Student: A tryptophan stands out in this largely helical site on the ArnR1-like winged helix-turn-helix domain-containing protein from Nitrosopumilus ureiphilus.

The target sequence is: MSKKGFYDIFEYLMKHESMYYNEILKYAQNNKIVDSRASITTMLNWMVSFGLLERHEITDVRPMRTKYNVSKKGQSALNKIKSVDL

The starting nanobody is: QVQLQESGGGLVQAGGSLRLSCAASGRTSSLVVMGWFRQAPGKEREFVTAISWDGGYTNYADSVKGRFTISRDNAKNTAYLQMNSLKPEDTAVYYCAGLSISRGRGLRMEFYWGQGTQVTVSS

In silico complex, binder last:
């Protein structure tokens, strides 16, 4: 599985105020970034756990939807990573 | 590519303190966030704290705020977790975790876990 795609997903999330899980999944699939839904879910869970993303559950609609945005602290951290030429 | 090794776990009485260390080796320059998770028997692994390698970002779980402090020593490639006012419910295996970002044929992100160190808080 390619690890390059995780950065592409970060950039996509940074360009949008917030995104639903299915939108992130569709973007990743359409651009052949990841092989599976489990990979996207795992990445998102870790980013939330580290505090780089915020997760919001939208429970007033059916089916329930999950929405993500890059936190303020995450934006600072990820912008620093973008400026590094490794 | 990055190896994480915890140390400093053990048995401590409630109200006591313990300091955990996580030494990073390998391609440590790519390591942008380090943190700690813990897992008690029969429970899911839960987030405890994280710090960016430049120190400008820290995050703590509500259950440990004011009692636990994360820090780093860049010269030693080591993160530390100072645990004060320990309670029996802090008993768990503590795992060091890391997020690395490196550029090879494109940007690469990888997550790493240490082997874990047992912390036991007796009443």
């Amino acid at each position: 599985m390619s690890k390059k795609g995780f950065y592409d997903i970060f950039e996509y999330l940074m360009k949008h105020e917030s995104m639903y899980y299915n939108e992130i999944l569709k973007y990743a699939q359409n651009n052949k970034i990841v092989d599976s839904r489990a990979s996207i879910t795992t990445m998102l869970n870790w980013m939330v756990s580290f505090g780089l993303l915020e997760r919001h559950e939208i429970t007033d609609v059916r089916p329930m939807r999950t929405k993500y945005n890059v936190s303020k602290k995450g934006q600072s951290a990820l912008n620093k990573i973008k400026s590094v030429d490794l | 590519q990055v190896q994480l090794q915890e140390s400093g776990g053990g048995l401590v009485q409630a109200g006591g303190s313990l300091r955990l260390s996580c030494a990073a080796s390998g391609r440590t320059s790519s390591l942008v966030v380090m943190g700690w998770f813990r897992q008690a028997p029969g429970k899911e692994r839960e987030f405890v704290t994280a710090i960016s390698w430049d120190g400008g970002y820290t995050n703590y779980a509500d259950s440990v705020k004011g009692r636990f402090t994360i820090s780093r020593d860049n010269a030693k490639n080591t993160a530390y977790l100072q645990m004060n006012s320990l309670k029996p419910e802090d008993t768990a295996v503590y795992y060091c975790a890391g997020l690395s970002i490196s550029r090879g044929r494109g940007l690469r992100m990888e997550f790493y876990w240490g082997q874990g160190t047992q912390v036991t808080v007796s009443s």

Tutor: All structures and binding effects here are computed, not measured. Numbering is sequential along each chain. Mutated residues are the nanobody's, and their contact partners are the target's.

Student: In CDR1, Ser29 has no steady contact, while CDR3's Phe111 packs against Trp46 and Phe50. Will the target be bound less tightly after S29F+F111R?

Tutor: Yes, less tightly, by prediction. No reliable pose emerges, and either mutation could be responsible.

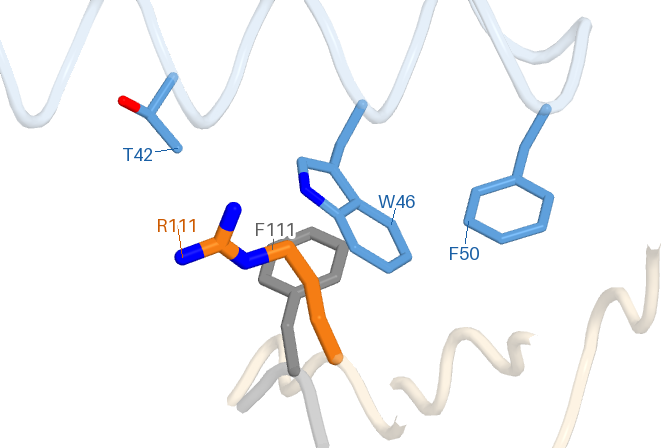
F111R near target Thr42, Trp46 and Phe50, with the old side chain gray, the new orange and the target's residues blue. These views use one predicted model apiece and draw its polar contacts as dashes; some don't hold up in repeat predictions, and the text doesn't count them.

Student: CDR2's Asn59 grazes Phe50 and Gly51, and CDR3's Leu99 rests on Phe50. Does N59Q+L99A make the nanobody stickier?

Tutor: No, less sticky in the model, with an uncertain pose. Alanine may be too short to cover Phe50.

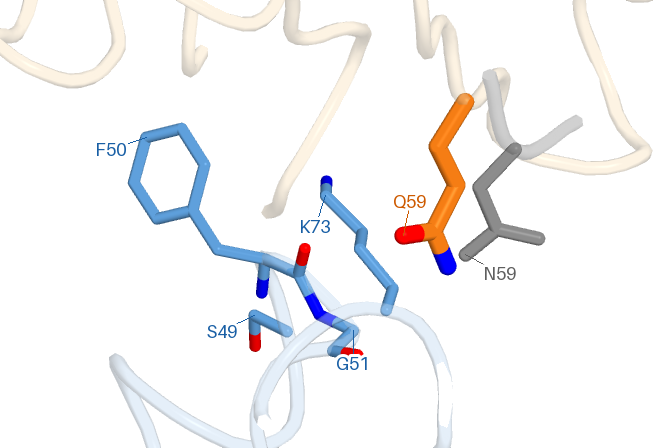
N59Q near target Ser49, Phe50, Gly51 and Lys73.

Student: CDR1's Val33 touches Phe50, and CDR2's Asp54 forms a salt bridge with Lys80. Would V33F+D54L change binding?

Tutor: Essentially no change is predicted, so the start remains the current lead. Phe33 reaches Phe50 and Leu52, and Leu54 meets Ala77 and Lys80. Added packing may offset the lost bridge.

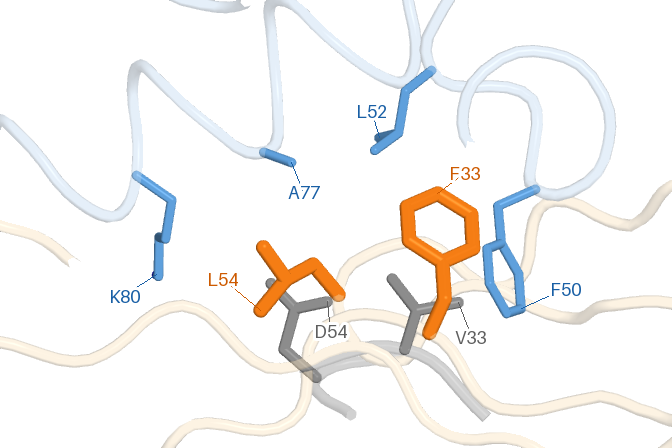
V33F+D54L near target Phe50, Leu52, Ala77 and Lys80.

Student: Asp54 pairs with Lys80, and CDR3's Ile101 leans on Ile81. What's D54Q+I101V likely to do to binding?

Tutor: Likely diminish it. The pose is unclear, but losing a charge while trimming a hydrophobic side chain may leave nothing to compensate.

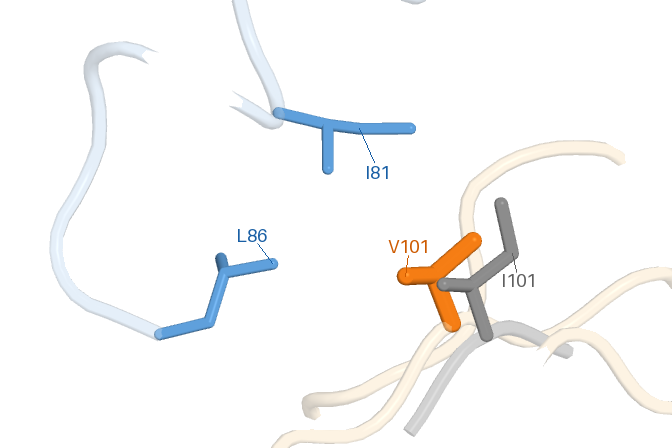
I101V near target Ile81 and Leu86.

Student: CDR2's Gly56 lacks a steady partner, and CDR3's Leu107 touches Tyr7. Can you tell me how binding shifts, if at all, with G56E+L107Y?

Tutor: Predicted binding shifts sharply upward, making this the current lead. The nanobody resettles: Glu56 forms a salt bridge with Lys73, Tyr107 lies against Leu78 and Lys82, and Ser29 gains a backbone hydrogen bond to Lys80. Both the charge pairing and the broad ring plausibly help.

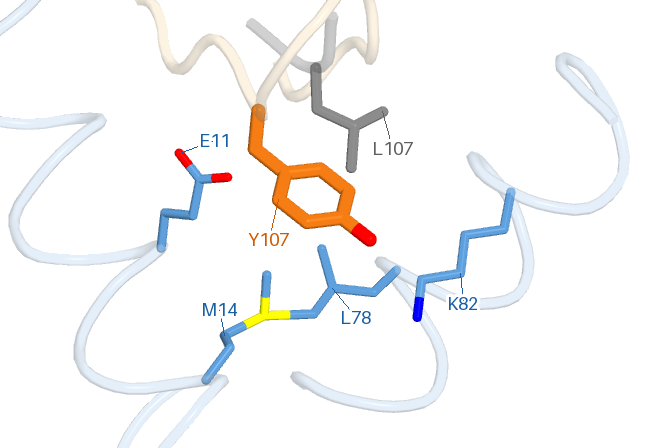
L107Y near target Glu11, Met14, Leu78 and Lys82, with the old binder laid onto the new pose.

Student: In CDR3, Arg103 lies against Asp85, and Gly106 has no steady contact. Will the target be held less tightly after R103L+G106T?

Tutor: Yes, far less tightly, the model says, and it finds no dependable pose. Leucine cannot complement an aspartate, and replacing glycine may restrict the loop.

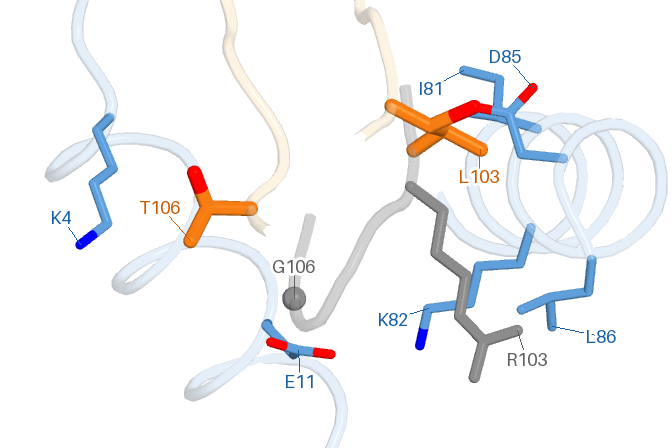
R103L+G106T near target Lys4, Glu11, Ile81, Lys82, Asp85 and Leu86.

Student: With Ile101 on Ile81 and Arg103 on Asp85, does I101Y+R103F make it stickier?

Tutor: No, it is predicted to be much less sticky, with no settled pose. Again the positive charge near Asp85 goes, though tyrosine's bulk could also matter.

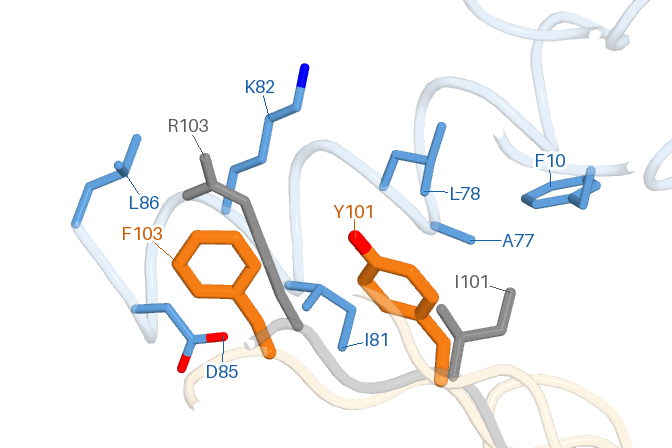
I101Y+R103F near target Phe10, Ala77, Leu78, Ile81, Lys82, Asp85 and Leu86, with the variant laid onto the earlier pose.

Student: Ser29's backbone bonds to Lys80, and CDR3's Met109 sits against Tyr7, Phe10 and Met47. Would S29D+M109I bind differently from the current lead?

Tutor: Yes, more weakly, as computed. Asp29 keeps the bond, while Ile109 touches Phe6, Tyr7 and Phe10 but misses Met47. Its branch near the backbone may fit less well.

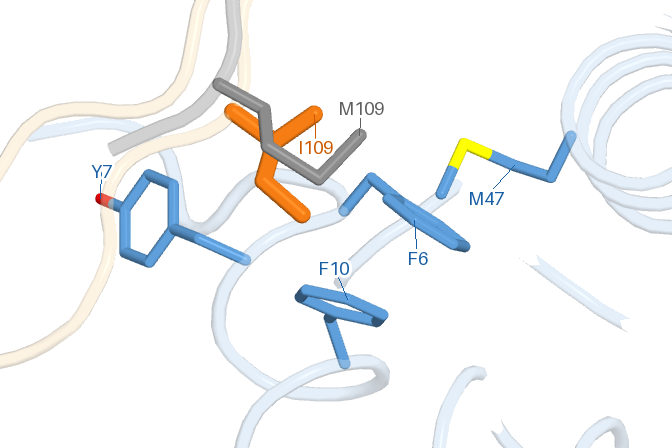
M109I near target Phe6, Tyr7, Phe10 and Met47.

Student: From those same contacts, what's S29F+M109S likely to do?

Tutor: Likely diminish binding greatly, leaving the pose unresolved. Small, polar serine seems ill suited to that greasy patch, although Phe29 also features in an earlier loss.

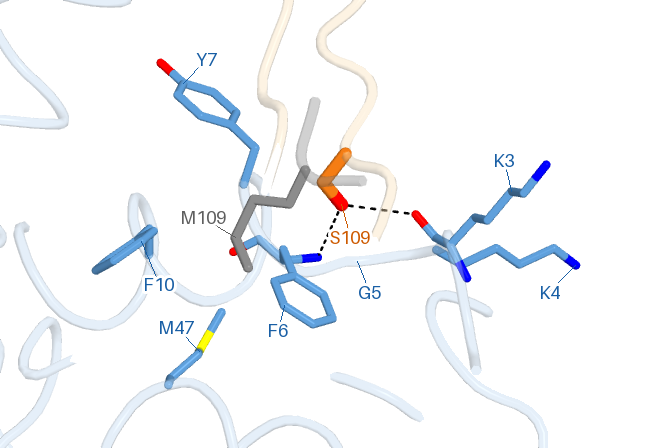
M109S near target Lys3, Lys4, Gly5, Phe6, Tyr7, Phe10 and Met47.

Student: Val33 touches Phe50, and Leu99 covers Phe50 and Leu52. How does binding shift, if at all, with V33P+L99V?

Tutor: It doesn't shift appreciably in the prediction, so the current lead stays. Both replacements keep those contacts, suggesting compact nonpolar side chains suffice. The nanobody's Arg103 also gains a salt bridge with Asp85.

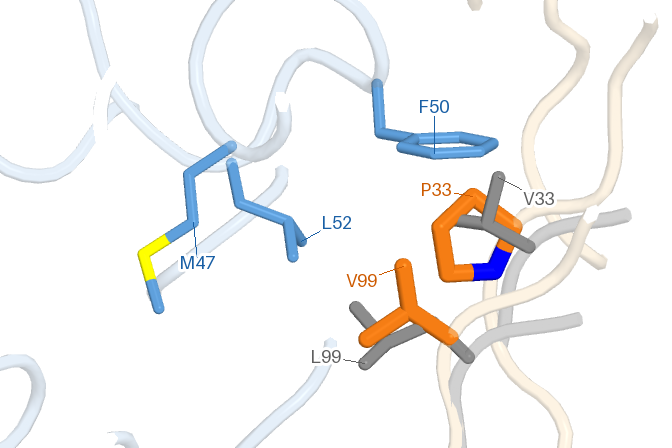
V33P+L99V near target Met47, Phe50 and Leu52.

Student: Val33 still meets Phe50, and Met109 meets Tyr7, Phe10 and Met47. Will binding be less tight after V33G+M109L?

Tutor: No, tighter by prediction, and this becomes the current lead. Gly33 only brushes Phe50, Leu109 contacts Phe6, Tyr7, Phe10 and Leu52, and the nanobody's Tyr57 gains a hydrogen bond to Val48's backbone. Glycine may allow closer seating, or leucine may fill the patch better.

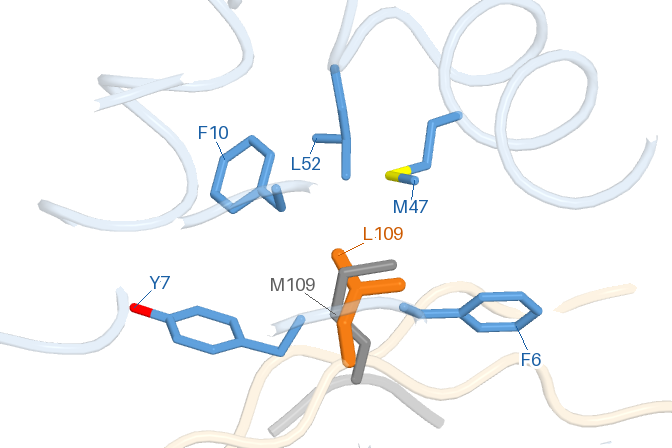
M109L near target Phe6, Tyr7, Phe10, Met47 and Leu52.

Student: CDR3's Ser102 skims Ile81, and Tyr107 now spans Tyr7, Leu78 and Lys82. Does S102T+Y107L make it stickier?

Tutor: No, far less sticky in the model. Thr102 has no steady contact, Leu107 misses Lys82, and Tyr57 loses its bonds to the backbone of Val48 and Ser49. The ring may help steady the whole pose.

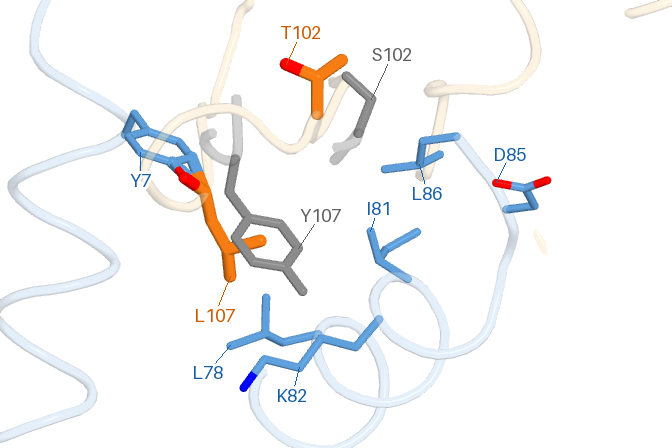
S102T+Y107L near target Tyr7, Leu78, Ile81, Lys82, Asp85 and Leu86.

Student: CDR1's Met34 hardly reaches Phe50, while Leu99 covers Phe50 and Leu52. Would M34I+L99W bind any differently?

Tutor: Yes, far more weakly by prediction, with no trustworthy pose. Tryptophan may crowd the site, or isoleucine may disturb the nanobody's core.

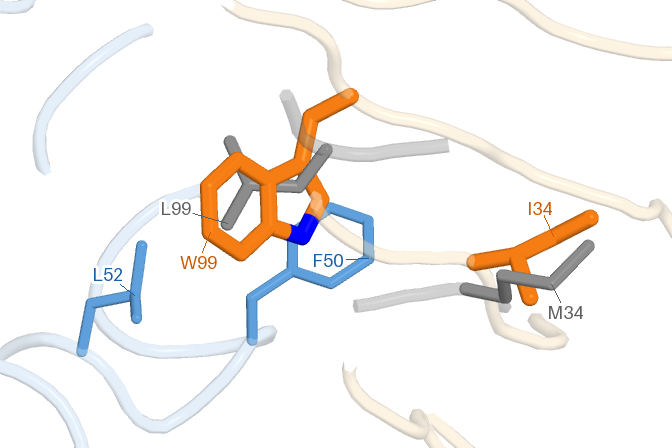
M34I+L99W near target Phe50 and Leu52.

Student: CDR1's Ser30 grazes Ile81, as Gly33 does Phe50. What's S30G+G33A likely to do?

Tutor: Likely diminish binding. Gly30 still grazes Ile81 and Ala33 packs against Phe50, but Tyr107 leaves Leu78. These contacts don't clearly explain the drop.

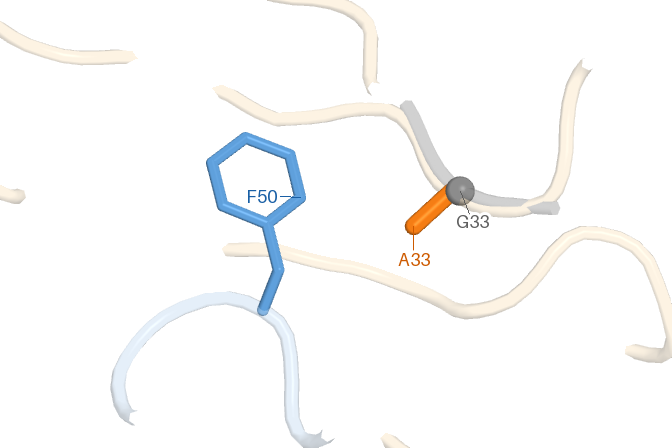
G33A near target Phe50.

Student: Ile101 touches Ile81, and Tyr107 touches Tyr7, Leu78 and Lys82. How does binding shift, if at all, with I101M+Y107P?

Tutor: It shifts downward in the model. Met101 spreads across Tyr7, Phe10, Ala77, Leu78 and Ile81, but Pro107 keeps only Tyr7, and Arg103 stops packing against Asp85. The added packing apparently cannot repay those losses.

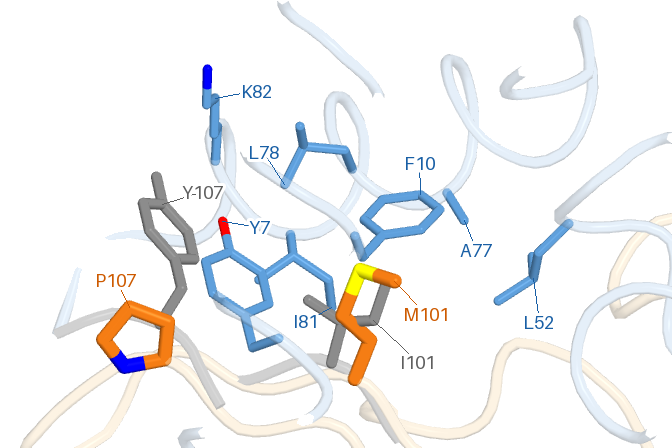
I101M+Y107P near target Tyr7, Phe10, Leu52, Ala77, Leu78, Ile81 and Lys82.

Student: CDR1's Val32 contacts Ala77 and Ile81, and Phe111 contacts Phe6, Trp46 and Phe50. Will binding be less tight after V32I+F111R?

Tutor: No, it is computed to be tighter, giving a new current lead. Ile32 adds Leu52, Arg111 lies along Met43 and Trp46, and the nanobody's Ala97 and Leu99 also reach Trp46. Arginine can stack against tryptophan, so its earlier loss may reflect the accompanying S29F or the different background.

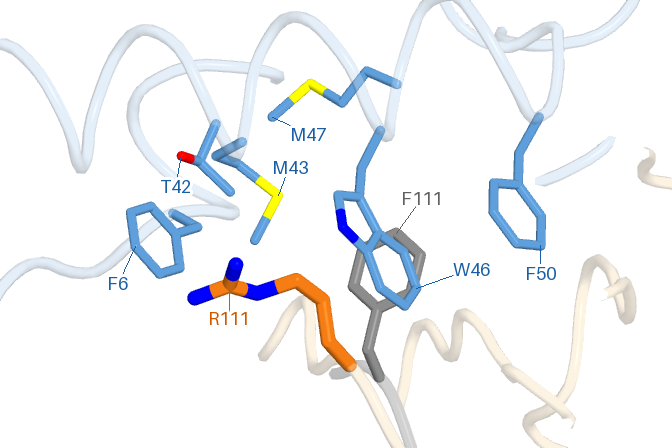
F111R near target Phe6, Thr42, Met43, Trp46, Met47 and Phe50.

Student: CDR2's Trp53 covers Lys73, Ser76, Ala77 and Lys80, and Tyr107 now touches Tyr7, Ile81 and Lys82. Does W53V+Y107N make it stickier?

Tutor: No, much less sticky, by prediction. Val53 has no steady partner, and Asn107 reaches only Tyr7, albeit with a hydrogen bond. Removing two broad rings probably sacrifices too much surface.

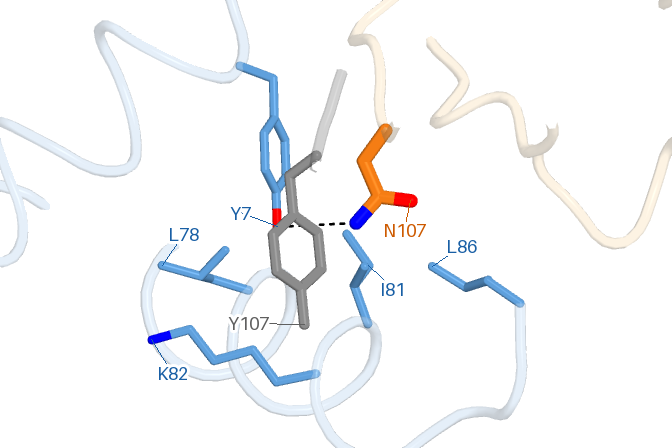
Y107N near target Tyr7, Leu78, Ile81, Lys82 and Leu86.

Student: Gly33 brushes Phe50, and Ile101 touches Tyr7 and Ile81. Would G33A+I101L bind any differently?

Tutor: Yes, far more weakly in the model. Ala33 packs against Phe50, and Leu101 meets Phe10, Ala77, Leu78 and Ile81, but Ile32 loses Ile81 and Leu109 loses Tyr7. The new packing may displace its neighbors.

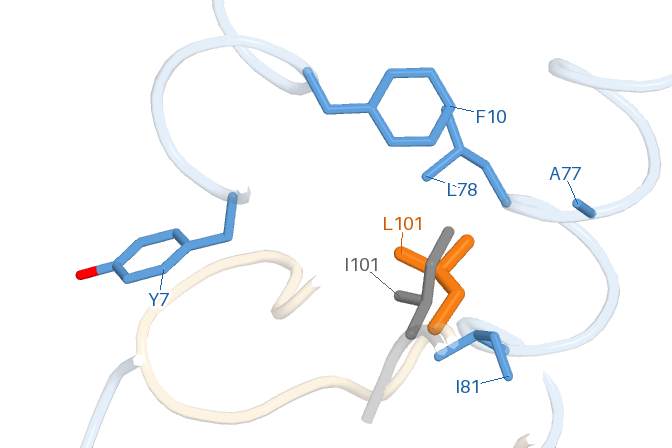
I101L near target Tyr7, Phe10, Ala77, Leu78 and Ile81.

Student: Which design comes out best overall?

Tutor: The one carrying V32I+V33G+G56E+L107Y+M109L+F111R, predicted to bind far better than the start, with a confidently modelled interface.

Its sequence is: QVQLQESGGGLVQAGGSLRLSCAASGRTSSLIGMGWFRQAPGKEREFVTAISWDGEYTNYADSVKGRFTISRDNAKNTAYLQMNSLKPEDTAVYYCAGLSISRGRGYRLERYWGQGTQVTVSS

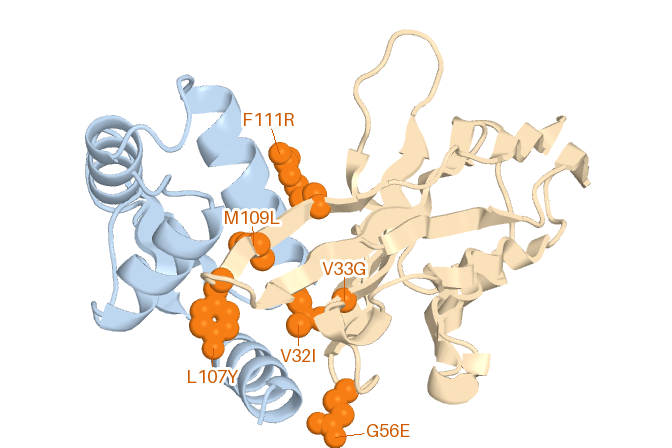
The final complex, with the target pale blue, the binder pale orange and side chains differing from the start as orange spheres.

Student: So what does this target want from a binder?

Tutor: The predictions favor hydrophobic cover with charged partners around it, though paired mutations leave individual credit uncertain. The target's Trp46, Phe50 and Leu52 suit a medium aliphatic residue at nanobody position 99, supported by framework Phe37 and Trp113, with Arg111 along Trp46. The target's Phe6, Tyr7 and Met47 suit Leu109, and its Ile81 suits Ile32 and Ile101.

The models also favor broad rings at nanobody positions 53 and 107, and Tyr57 bonding to the target's backbone. Acidic nanobody residues 54 and 56 complement the target's Lys73, as Arg103 does its Asp85. Position 33 tolerates several shapes, but the best design has glycine.

They argue against phenylalanine at nanobody position 29, alanine or tryptophan at 99, serine at 109, and replacing Ile101, Arg103 or Tyr107. Extra contacts at one position may be no gain if its neighbors lose theirs.